How can one antibody hold a surface that sets acids, bases, greasy side chains and exposed loop backbone side by side? That is the problem posed by this site on bacterial glutaredoxin 3, a small redox enzyme. All the gains, losses and ties described here, like the structures themselves, are computed estimates, not measurements.

Target, glutaredoxin 3: MAGVVMYSSYLCVFCWIAKAMLKKKGVQYELKGVPMIMGWKPPVKNYKEMVERTGGQTTVPQIFVDGEYLGDEETMAALEKRGQLDAALKIASA

Starting antibody, heavy chain (HC) and light chain (LC) variable domains: VH: QVQLQQPGAELVKPGTSMKLSCKASGYIFTNDVTHWVKQRPGQGLEWIGMIIAFADLIKYNENFKSKATLTVDKSSSTAYMQFSSLTSEDSAVYYCVRGNANVKPSSEEIVYWGQGTTLTVSS VL: DIVLTQSPASLAVSLGQRATISCRASESLRRGVRTYLHWYQQKPGQPPKLLIFRASRLQSGIPVRFSGSGSRTDFTLTINPVEADDVATYYCHQTRRFPYTFGSGTKLEIK

Co-folded model of the target and the binder:
Amino acid sequence: MAGVVMYSSYLCVFCWIAKAMLKKKGVQYELKGVPMIMGWKPPVKNYKEMVERTGGQTTVPQIFVDGEYLGDEETMAALEKRGQLDAALKIASA
Amino acid sequence: QVQLQQPGAELVKPGTSMKLSCKASGYIFTNDVTHWVKQRPGQGLEWIGMIIAFADLIKYNENFKSKATLTVDKSSSTAYMQFSSLTSEDSAVYYCVRGNANVKPSSEEIVYWGQGTTLTVSS
Amino acid sequence: DIVLTQSPASLAVSLGQRATISCRASESLRRGVRTYLHWYQQKPGQPPKLLIFRASRLQSGIPVRFSGSGSRTDFTLTINPVEADDVATYYCHQTRRFPYTFGSGTKLEIK
């Protein structure tokens, strides 16, 4: 079973769209939260990790499958339109 | 409205250090990226690095790591770039630039350039 | 580092004609389905102004006579028709990976 990791923030429409796509596919994933609300001390470790692992992408969401960078919500939508998202998420033929 | 206020010009002597400022207004400064970009007269653009205040994240172009130090003052919404030991090669226009971090608008690219500071290092 | 090579270095075009500016990257600027190539216009004494982002998307407030195309390593900015207000230097810029880099620039003049 593929290890899907998603970097996400609380107030993020695109993150919600990505989560909905994963839920629709029945994919379990690890959520790495990147809170961005002024006035509290967010766990910035996840954000720094996201920027480093993507090599320069500074926005959420960002998705990894088995440690390999997949892309963002637009990537997932484009792959779904091409019929390639199940393969990219390593979903077995049921 | 978004503003990135930079001093128009600075004249300094070689061998000194200098801190350039970029005061932000019209947005939540700590939630976005501040980039710094160098442009020498008649030459192209070089990315120096970026700082993202909410994450305490600083990334440098390797070519500038020994020359420049990026900092912020969150309380005044001001980004700074400090030079070590200036030379004539540091004479250039220096821009601060706002870019996206974390959550972005659905269809917009957030990019706003300051007017730049013309730094002249004169012997 | 990703090197962006622009051609030509300068270009003179008659008003109302088409200008075509090329940018070649030393490695692919595509990651997944997204392309991280952007085009800027800079007039003397002004900061650069974003025209096109992600290779082909027009920034808000930019006239439709500007367009971008290309894939992976080869990109084109097209200005059609060229107007007097378009006299400027044009730069491509990549944000695919650190360090971010710019092309060497293409100066557009009116014949």

Residues are numbered sequentially along each chain shown. On the target, V44, Y47, K48, V51 and E52 form a helical face that is greasy in places and charged in others. The loop from G55 to V60 offers backbone hydrogen-bonding groups, and D72 and E74 make an acidic corner near R82. In the starting model, HC covers the helix and T58, while LC places arginines by the acids and aromatic rings by G55 and G56. This design is the first template.

## HC S107D + LC R34G

What happens when HC S107, in CDR-H3, becomes acidic and LC R34, in CDR-L1, loses its whole side chain?

Result: The mutant is predicted to bind better, and becomes the template. R34 forms salt bridges with target D72 and E74, whereas G34 only grazes T75. LC R54, already paired with E74, now reaches D72 too. HC S107 has no steady contact, but D107 rests against F14. Perhaps one arginine can serve both acids, making R34 dispensable; the two mutations are not separated.

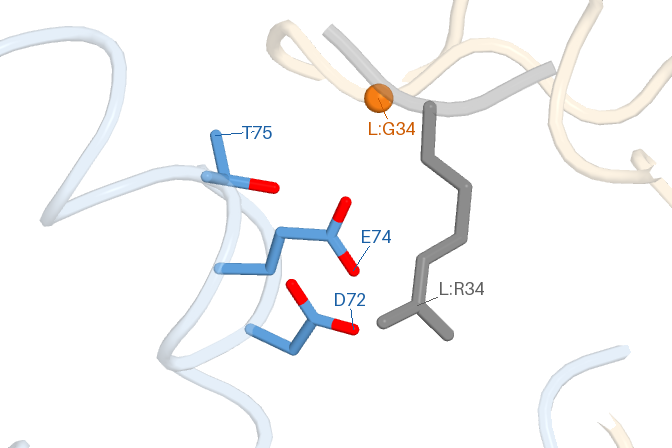
Close-up of LC R34G, with the old side chain gray, the new one orange and target residues D72, E74 and T75 blue. Dashes in these pictures mark polar contacts in a single prediction; only those that persist from model to model count as bonds in the text.

## HC N102Y + HC K104Y

Can two tyrosines replace a polar and a basic residue in CDR-H3?

Result: The mutant is predicted to bind far worse, so the template stays. In the template, the N102 side chain hydrogen-bonds to the backbone of P35, its backbone pairs with T58 and V60, and K104 lies against F14 and T59. The model gives no reliable placement for the mutant, so its contacts cannot be read. Two added bulky rings may be too much for this loop, though either could be responsible.

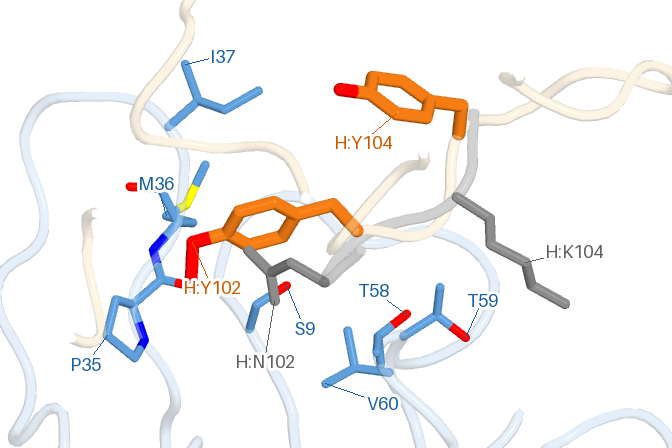
Close-up of HC N102Y and K104Y, with target residues S9, P35, M36, I37, T58, T59 and V60.

## HC L57H + LC Y36F + LC T95I

Does the site accept a polar ring at HC 57 (CDR-H2), the loss of a hydroxyl at LC 36 (CDR-L1) and a greasier LC 95 (CDR-L3)?

Result: This mutant is far inferior by the score, and the template is unchanged. H57 gives up Y47 but keeps K48 and V51, and adds a hydrogen bond to E52. F36 still stacks on Q57 but lacks the hydroxyl that bonded to Y69. I95 keeps its backbone hydrogen bond to Q57. The lost Y69 bond is a plausible cost, but seems small for so large a drop.

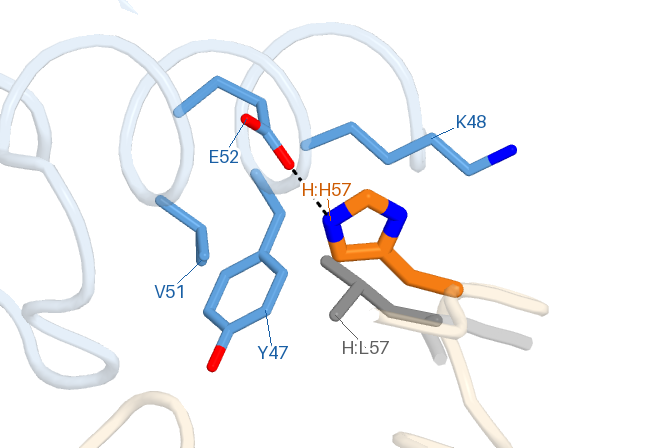
Close-up of HC L57H, with target residues Y47, K48, V51 and E52.

## HC N100S + HC V103L + LC Y100E

Two mild changes in CDR-H3 accompany a drastic one in CDR-L3, from aromatic to acidic. Does the group hold?

Result: The mutant is predicted to destabilize the complex severely, and is dropped. S100 retains the backbone hydrogen bond to T58, and L103 still covers C12. LC Y100, however, lies on G56 and hydrogen-bonds to its backbone, while E100 makes no lasting contact. Nearby, LC T95 and F98 lose their backbone bonds to Q57 and G55. The likeliest inference is that a charged acid cannot replace the tyrosine ring, but the mutations were not tested apart.

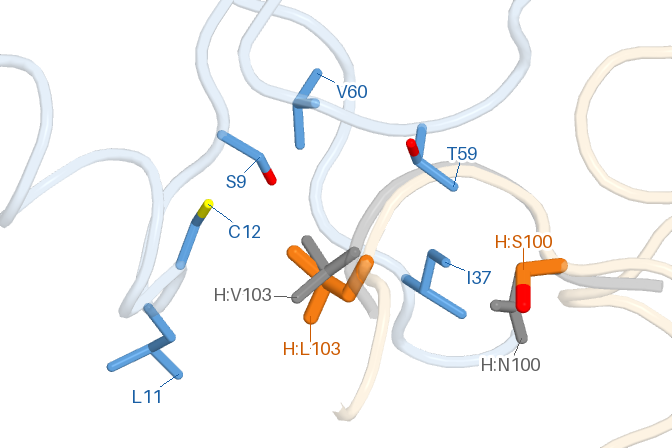
Close-up of HC V103L and N100S, with target residues S9, L11, C12, I37, T59 and V60.

## HC N100Y + HC K104W + HC S106Y

What if three CDR-H3 positions all become large and aromatic?

Result: The mutant is expected to be a far weaker binder, and the template stands. There, N100 uses its backbone to bond T58, K104 covers F14 and T59, and S106 only brushes F14. No trustworthy pose emerges for the mutant, so no new contact can be described. Crowding by three big rings is a reasonable guess, without showing which matters most.

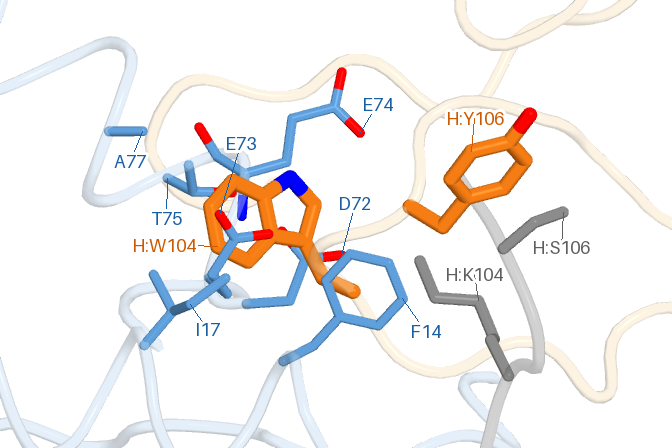
HC K104W and S106Y laid onto the earlier design's pose, with target residues F14, I17, D72, E73, E74, T75 and A77.

## LC R54T + LC F98Y

Can LC 54 (CDR-L2) do without its charge while LC 98 (CDR-L3) gains a hydroxyl?

Result: The mutant is far inferior by the score, and is not carried forward. R54 bridges D72 and E74; T54 holds neither. Y98 stays on G55 and G56 but loses V51 and the backbone pairing with G55. Loss of the positive charge facing two acids probably hurts, though the change at 98 may contribute.

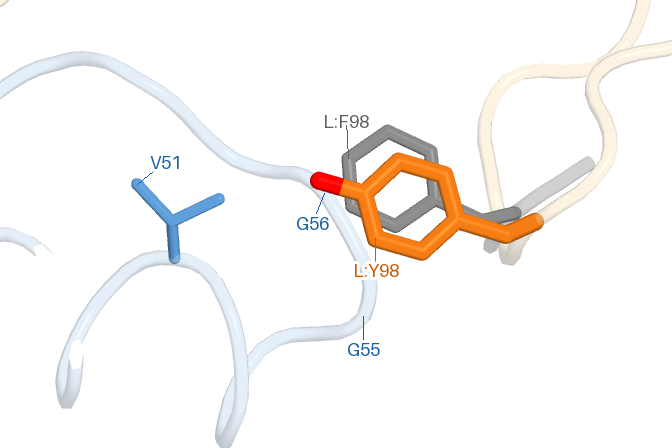
Close-up of LC F98Y, with target residues V51, G55 and G56.

## HC L57Y + LC R31S + LC G32A

Now HC 57 takes a tyrosine, while in CDR-L1 an arginine shrinks to serine and a glycine gains a methyl. Is this an improvement?

Result: Yes, the mutant is predicted to bind better, and becomes the new template. Y57 trades Y47 for E52, which it both touches and hydrogen-bonds, and keeps K48 and V51. S31 still meets Y69 and adds a bond to the backbone of L70. A32 settles on L79, where G32 barely reached L70. A ring with a hydroxyl plausibly suits the mixed helix surface, but the three mutations share the credit.

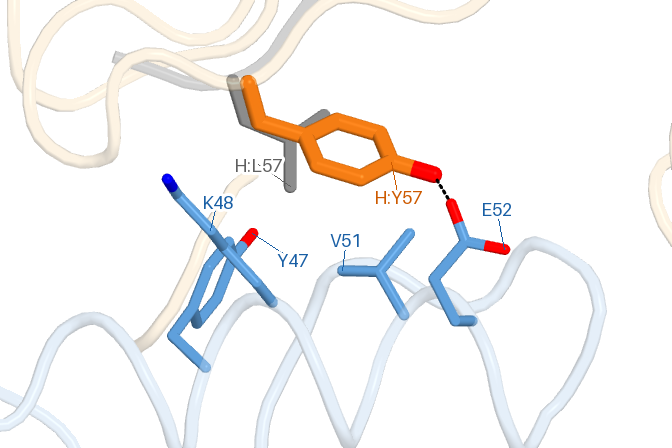
Close-up of HC L57Y, with target residues Y47, K48, V51 and E52.

## HC T34I + HC E108R

Do a greasier CDR-H1 residue and a reversed charge in CDR-H3 matter?

Result: Hardly; the mutant scores level with the template, which is retained. Neither position makes steady contact before or after. The backbone bond from HC A55 to K48 disappears without a visible penalty. Distance from the target probably explains the indifference.

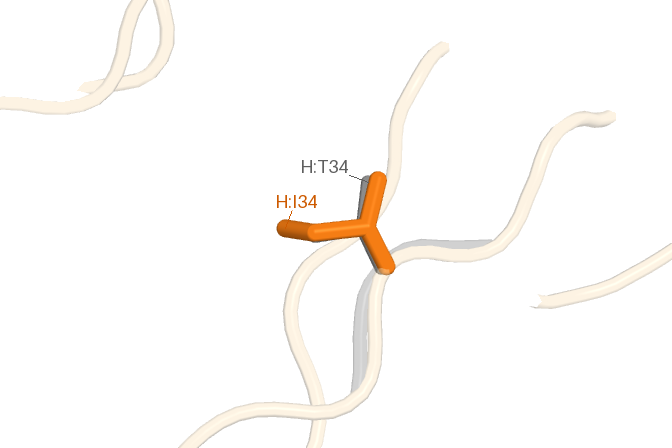
Close-up of HC T34I, with no target residue near enough to be drawn.

## HC N102F + HC E108R

HC E108R returns, now beside a phenylalanine at HC 102. Does the ring fit?

Result: The mutant is predicted to bind about as well as the template, which stays. N102's side-chain bond to the backbone of P35 gives way to packing on V34 and M36, while the backbone pairing with T58 and V60 survives. Greasy contact may offset the lost polar one. A ring at 102 is therefore not excluded in itself.

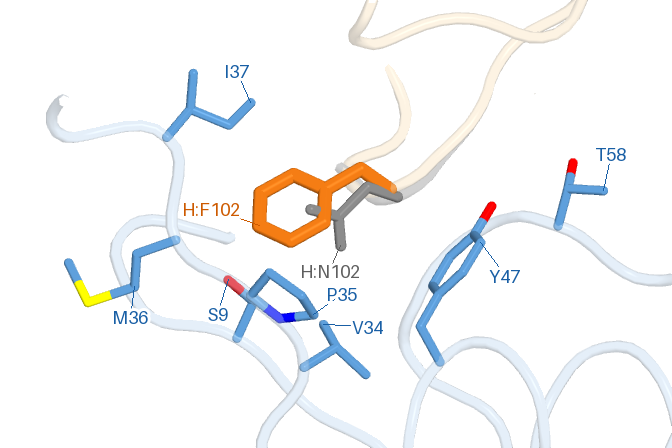
Close-up of HC N102F, with target residues S9, V34, P35, M36, I37, Y47 and T58.

## HC A55T + HC S106R + LC V33I

Is there room for slightly larger side chains at HC 55 (CDR-H2) and LC 33 (CDR-L1), plus an arginine at HC 106?

Result: The mutant is predicted to bind worse, and the template remains. T55 exchanges Y47 and the backbone bond to K48 for contact with V44. I33 keeps A78 and R82 but loses T75 and L79. R106 lies on F14, and HC K104 gains a salt bridge with D72, yet these do not compensate. The extra bulk may fit poorly, at one position or both.

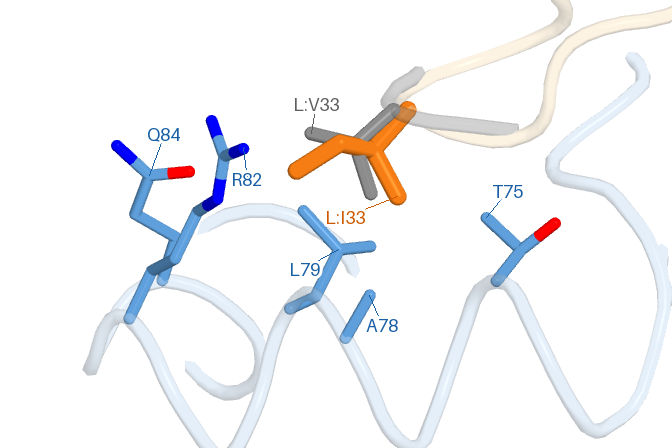
Close-up of LC V33I, with target residues T75, A78, L79, R82 and Q84.

## HC T30I + HC F54R + LC G34S

Can a charged chain replace the aromatic ring at HC 54 (CDR-H2), alongside changes in CDR-H1 and CDR-L1?

Result: The mutant is expected to be a weaker binder, and is set aside. F54 covers P35 and Y47; R54 instead touches M36 and bonds to its backbone. HC N102 also loses its bonds to P35 and T58. Position 30 makes no steady contact either way, and S34 gains a bond to T75. Loss of the greasy ring is the natural suspect, not a proven cause.

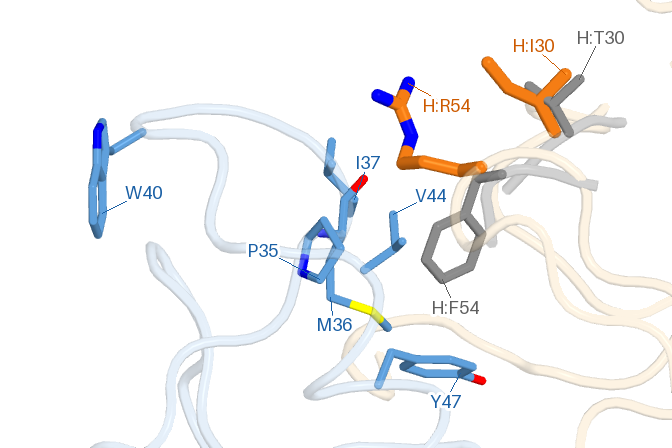
Close-up of HC F54R and T30I, with target residues P35, M36, I37, W40, V44 and Y47.

## HC N100Y + HC A101L + HC V103I

HC N100Y reappears with two greasy CDR-H3 changes. Does it fare well in this company?

Result: The mutant is predicted to destabilize the complex strongly, and the template holds. N100's backbone bond to T58 vanishes, and Y100 only skims T58 and T59. L101 touches as lightly as A101 did, and I103 loses its firm contact with C12. A new salt bridge from HC K104 to D72 does not rescue it. Added bulk probably disturbs the loop.

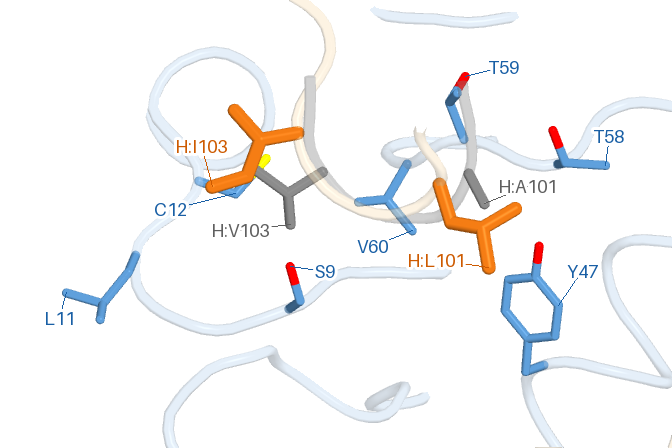
Close-up of HC V103I and A101L, with target residues S9, L11, C12, Y47, T58, T59 and V60.

## HC N31M + LC G34S + LC R57Y

What follows if CDR-H1 gains a methionine, LC 34 a serine, and LC 57 (CDR-L2) swaps charge for an aromatic hydroxyl?

Result: The mutant is neither superior nor inferior by the score, so the template stays. M31 loses N31's contact with I37. S34 bonds to E74 and T75, and Y57 replaces the R57 salt bridge to E74 with a hydrogen bond and packing. Gains and losses may simply cancel.

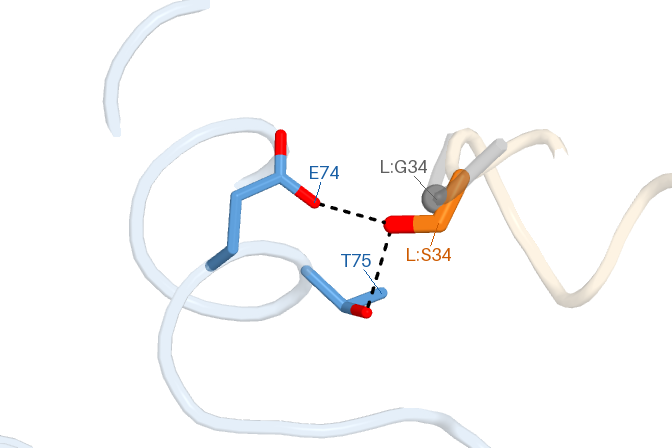
Close-up of LC G34S, with target residues E74 and T75.

## HC I52V + LC R54Y

If threonine is too short at LC 54, might tyrosine serve, with HC I52 (CDR-H2) trimmed to valine?

Result: The mutant is predicted to bind far worse, and is rejected. V52 still sits on Y47. Y54 merely brushes E74, whereas R54 bridges both D72 and E74. As with threonine, the positive charge is gone, which fits the large loss, though the HC mutation and a lost K104 contact with F14 cloud the reading.

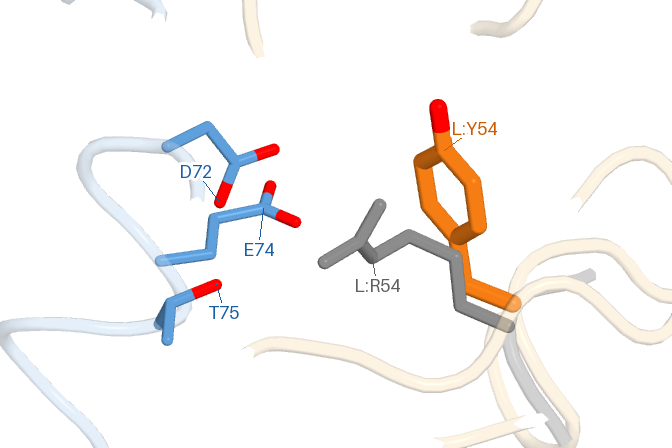
Close-up of LC R54Y, with target residues D72, E74 and T75.

## LC V33S + LC Y36F

Can CDR-L1 swap a greasy side chain for a polar one and drop a hydroxyl?

Result: The mutant is inferior by the score, and the template is kept. V33 covers T75, A78, L79 and R82; S33 only grazes E74 and T75. F36 keeps Q57 but again loses the bond to Y69. Serine is probably too small and polar for this patch, with the missing hydroxyl a possible second cost.

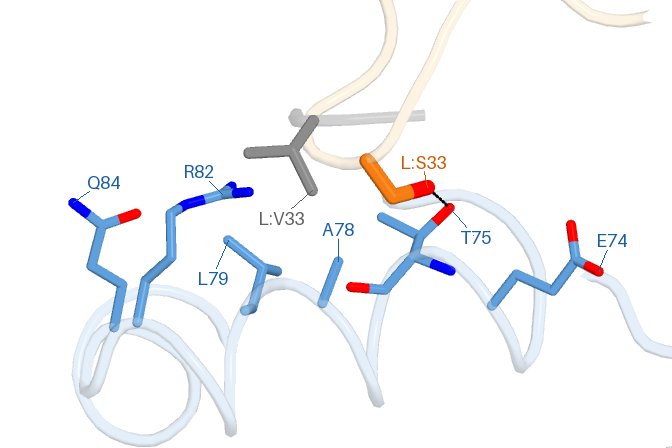
Close-up of LC V33S, with target residues E74, T75, A78, L79, R82 and Q84.

## The best design and its lessons

The best design overall is the template set by HC L57Y + LC R31S + LC G32A, which also carries HC S107D + LC R34G. It is predicted to bind better than the starting antibody.

Best design: VH: QVQLQQPGAELVKPGTSMKLSCKASGYIFTNDVTHWVKQRPGQGLEWIGMIIAFADYIKYNENFKSKATLTVDKSSSTAYMQFSSLTSEDSAVYYCVRGNANVKPSDEEIVYWGQGTTLTVSS VL: DIVLTQSPASLAVSLGQRATISCRASESLRSAVGTYLHWYQQKPGQPPKLLIFRASRLQSGIPVRFSGSGSRTDFTLTINPVEADDVATYYCHQTRRFPYTFGSGTKLEIK

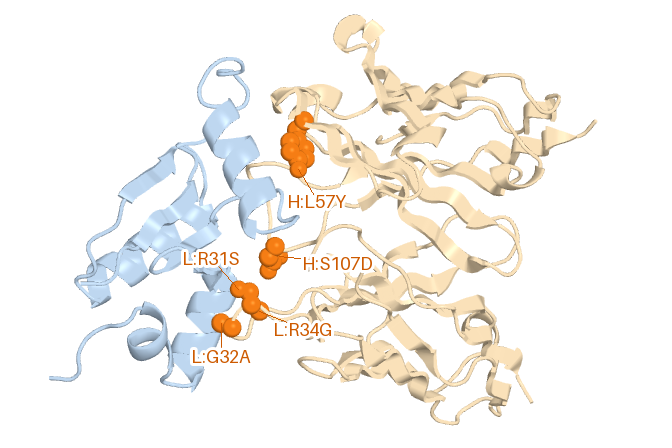
The whole final complex, target pale blue and binder pale orange, with side chains that differ from the start as orange spheres.

What does this target want? At its acidic corner, the predictions favor arginine at LC 54, facing D72 and E74; both uncharged replacements came with large losses, each alongside another mutation. Arginine is less essential at LC 34, and tyrosine at LC 57 appears tolerable.

Around the G55–V60 loop, they favor aromatic residues at LC 36, 98 and 100, with the tyrosine hydroxyl at 36 reaching Y69. At LC 33, valine suits the T75–R82 patch better than serine or isoleucine seems to, though neither was tested alone.

On the helix side, HC 54 seems to want a greasy ring and HC 57 a tyrosine that can meet both V51 and E52. Histidine at 57 makes similar contacts in a failing group, so contacts alone do not settle that case.

In CDR-H3, a small residue at HC 100 and lysine at HC 104 look safest, since every group that put large aromatics there fell far behind. HC 102 can be asparagine or, apparently, phenylalanine. The main things to avoid are an acid at LC 100, uncharged residues at LC 54 and several bulky changes at once in CDR-H3.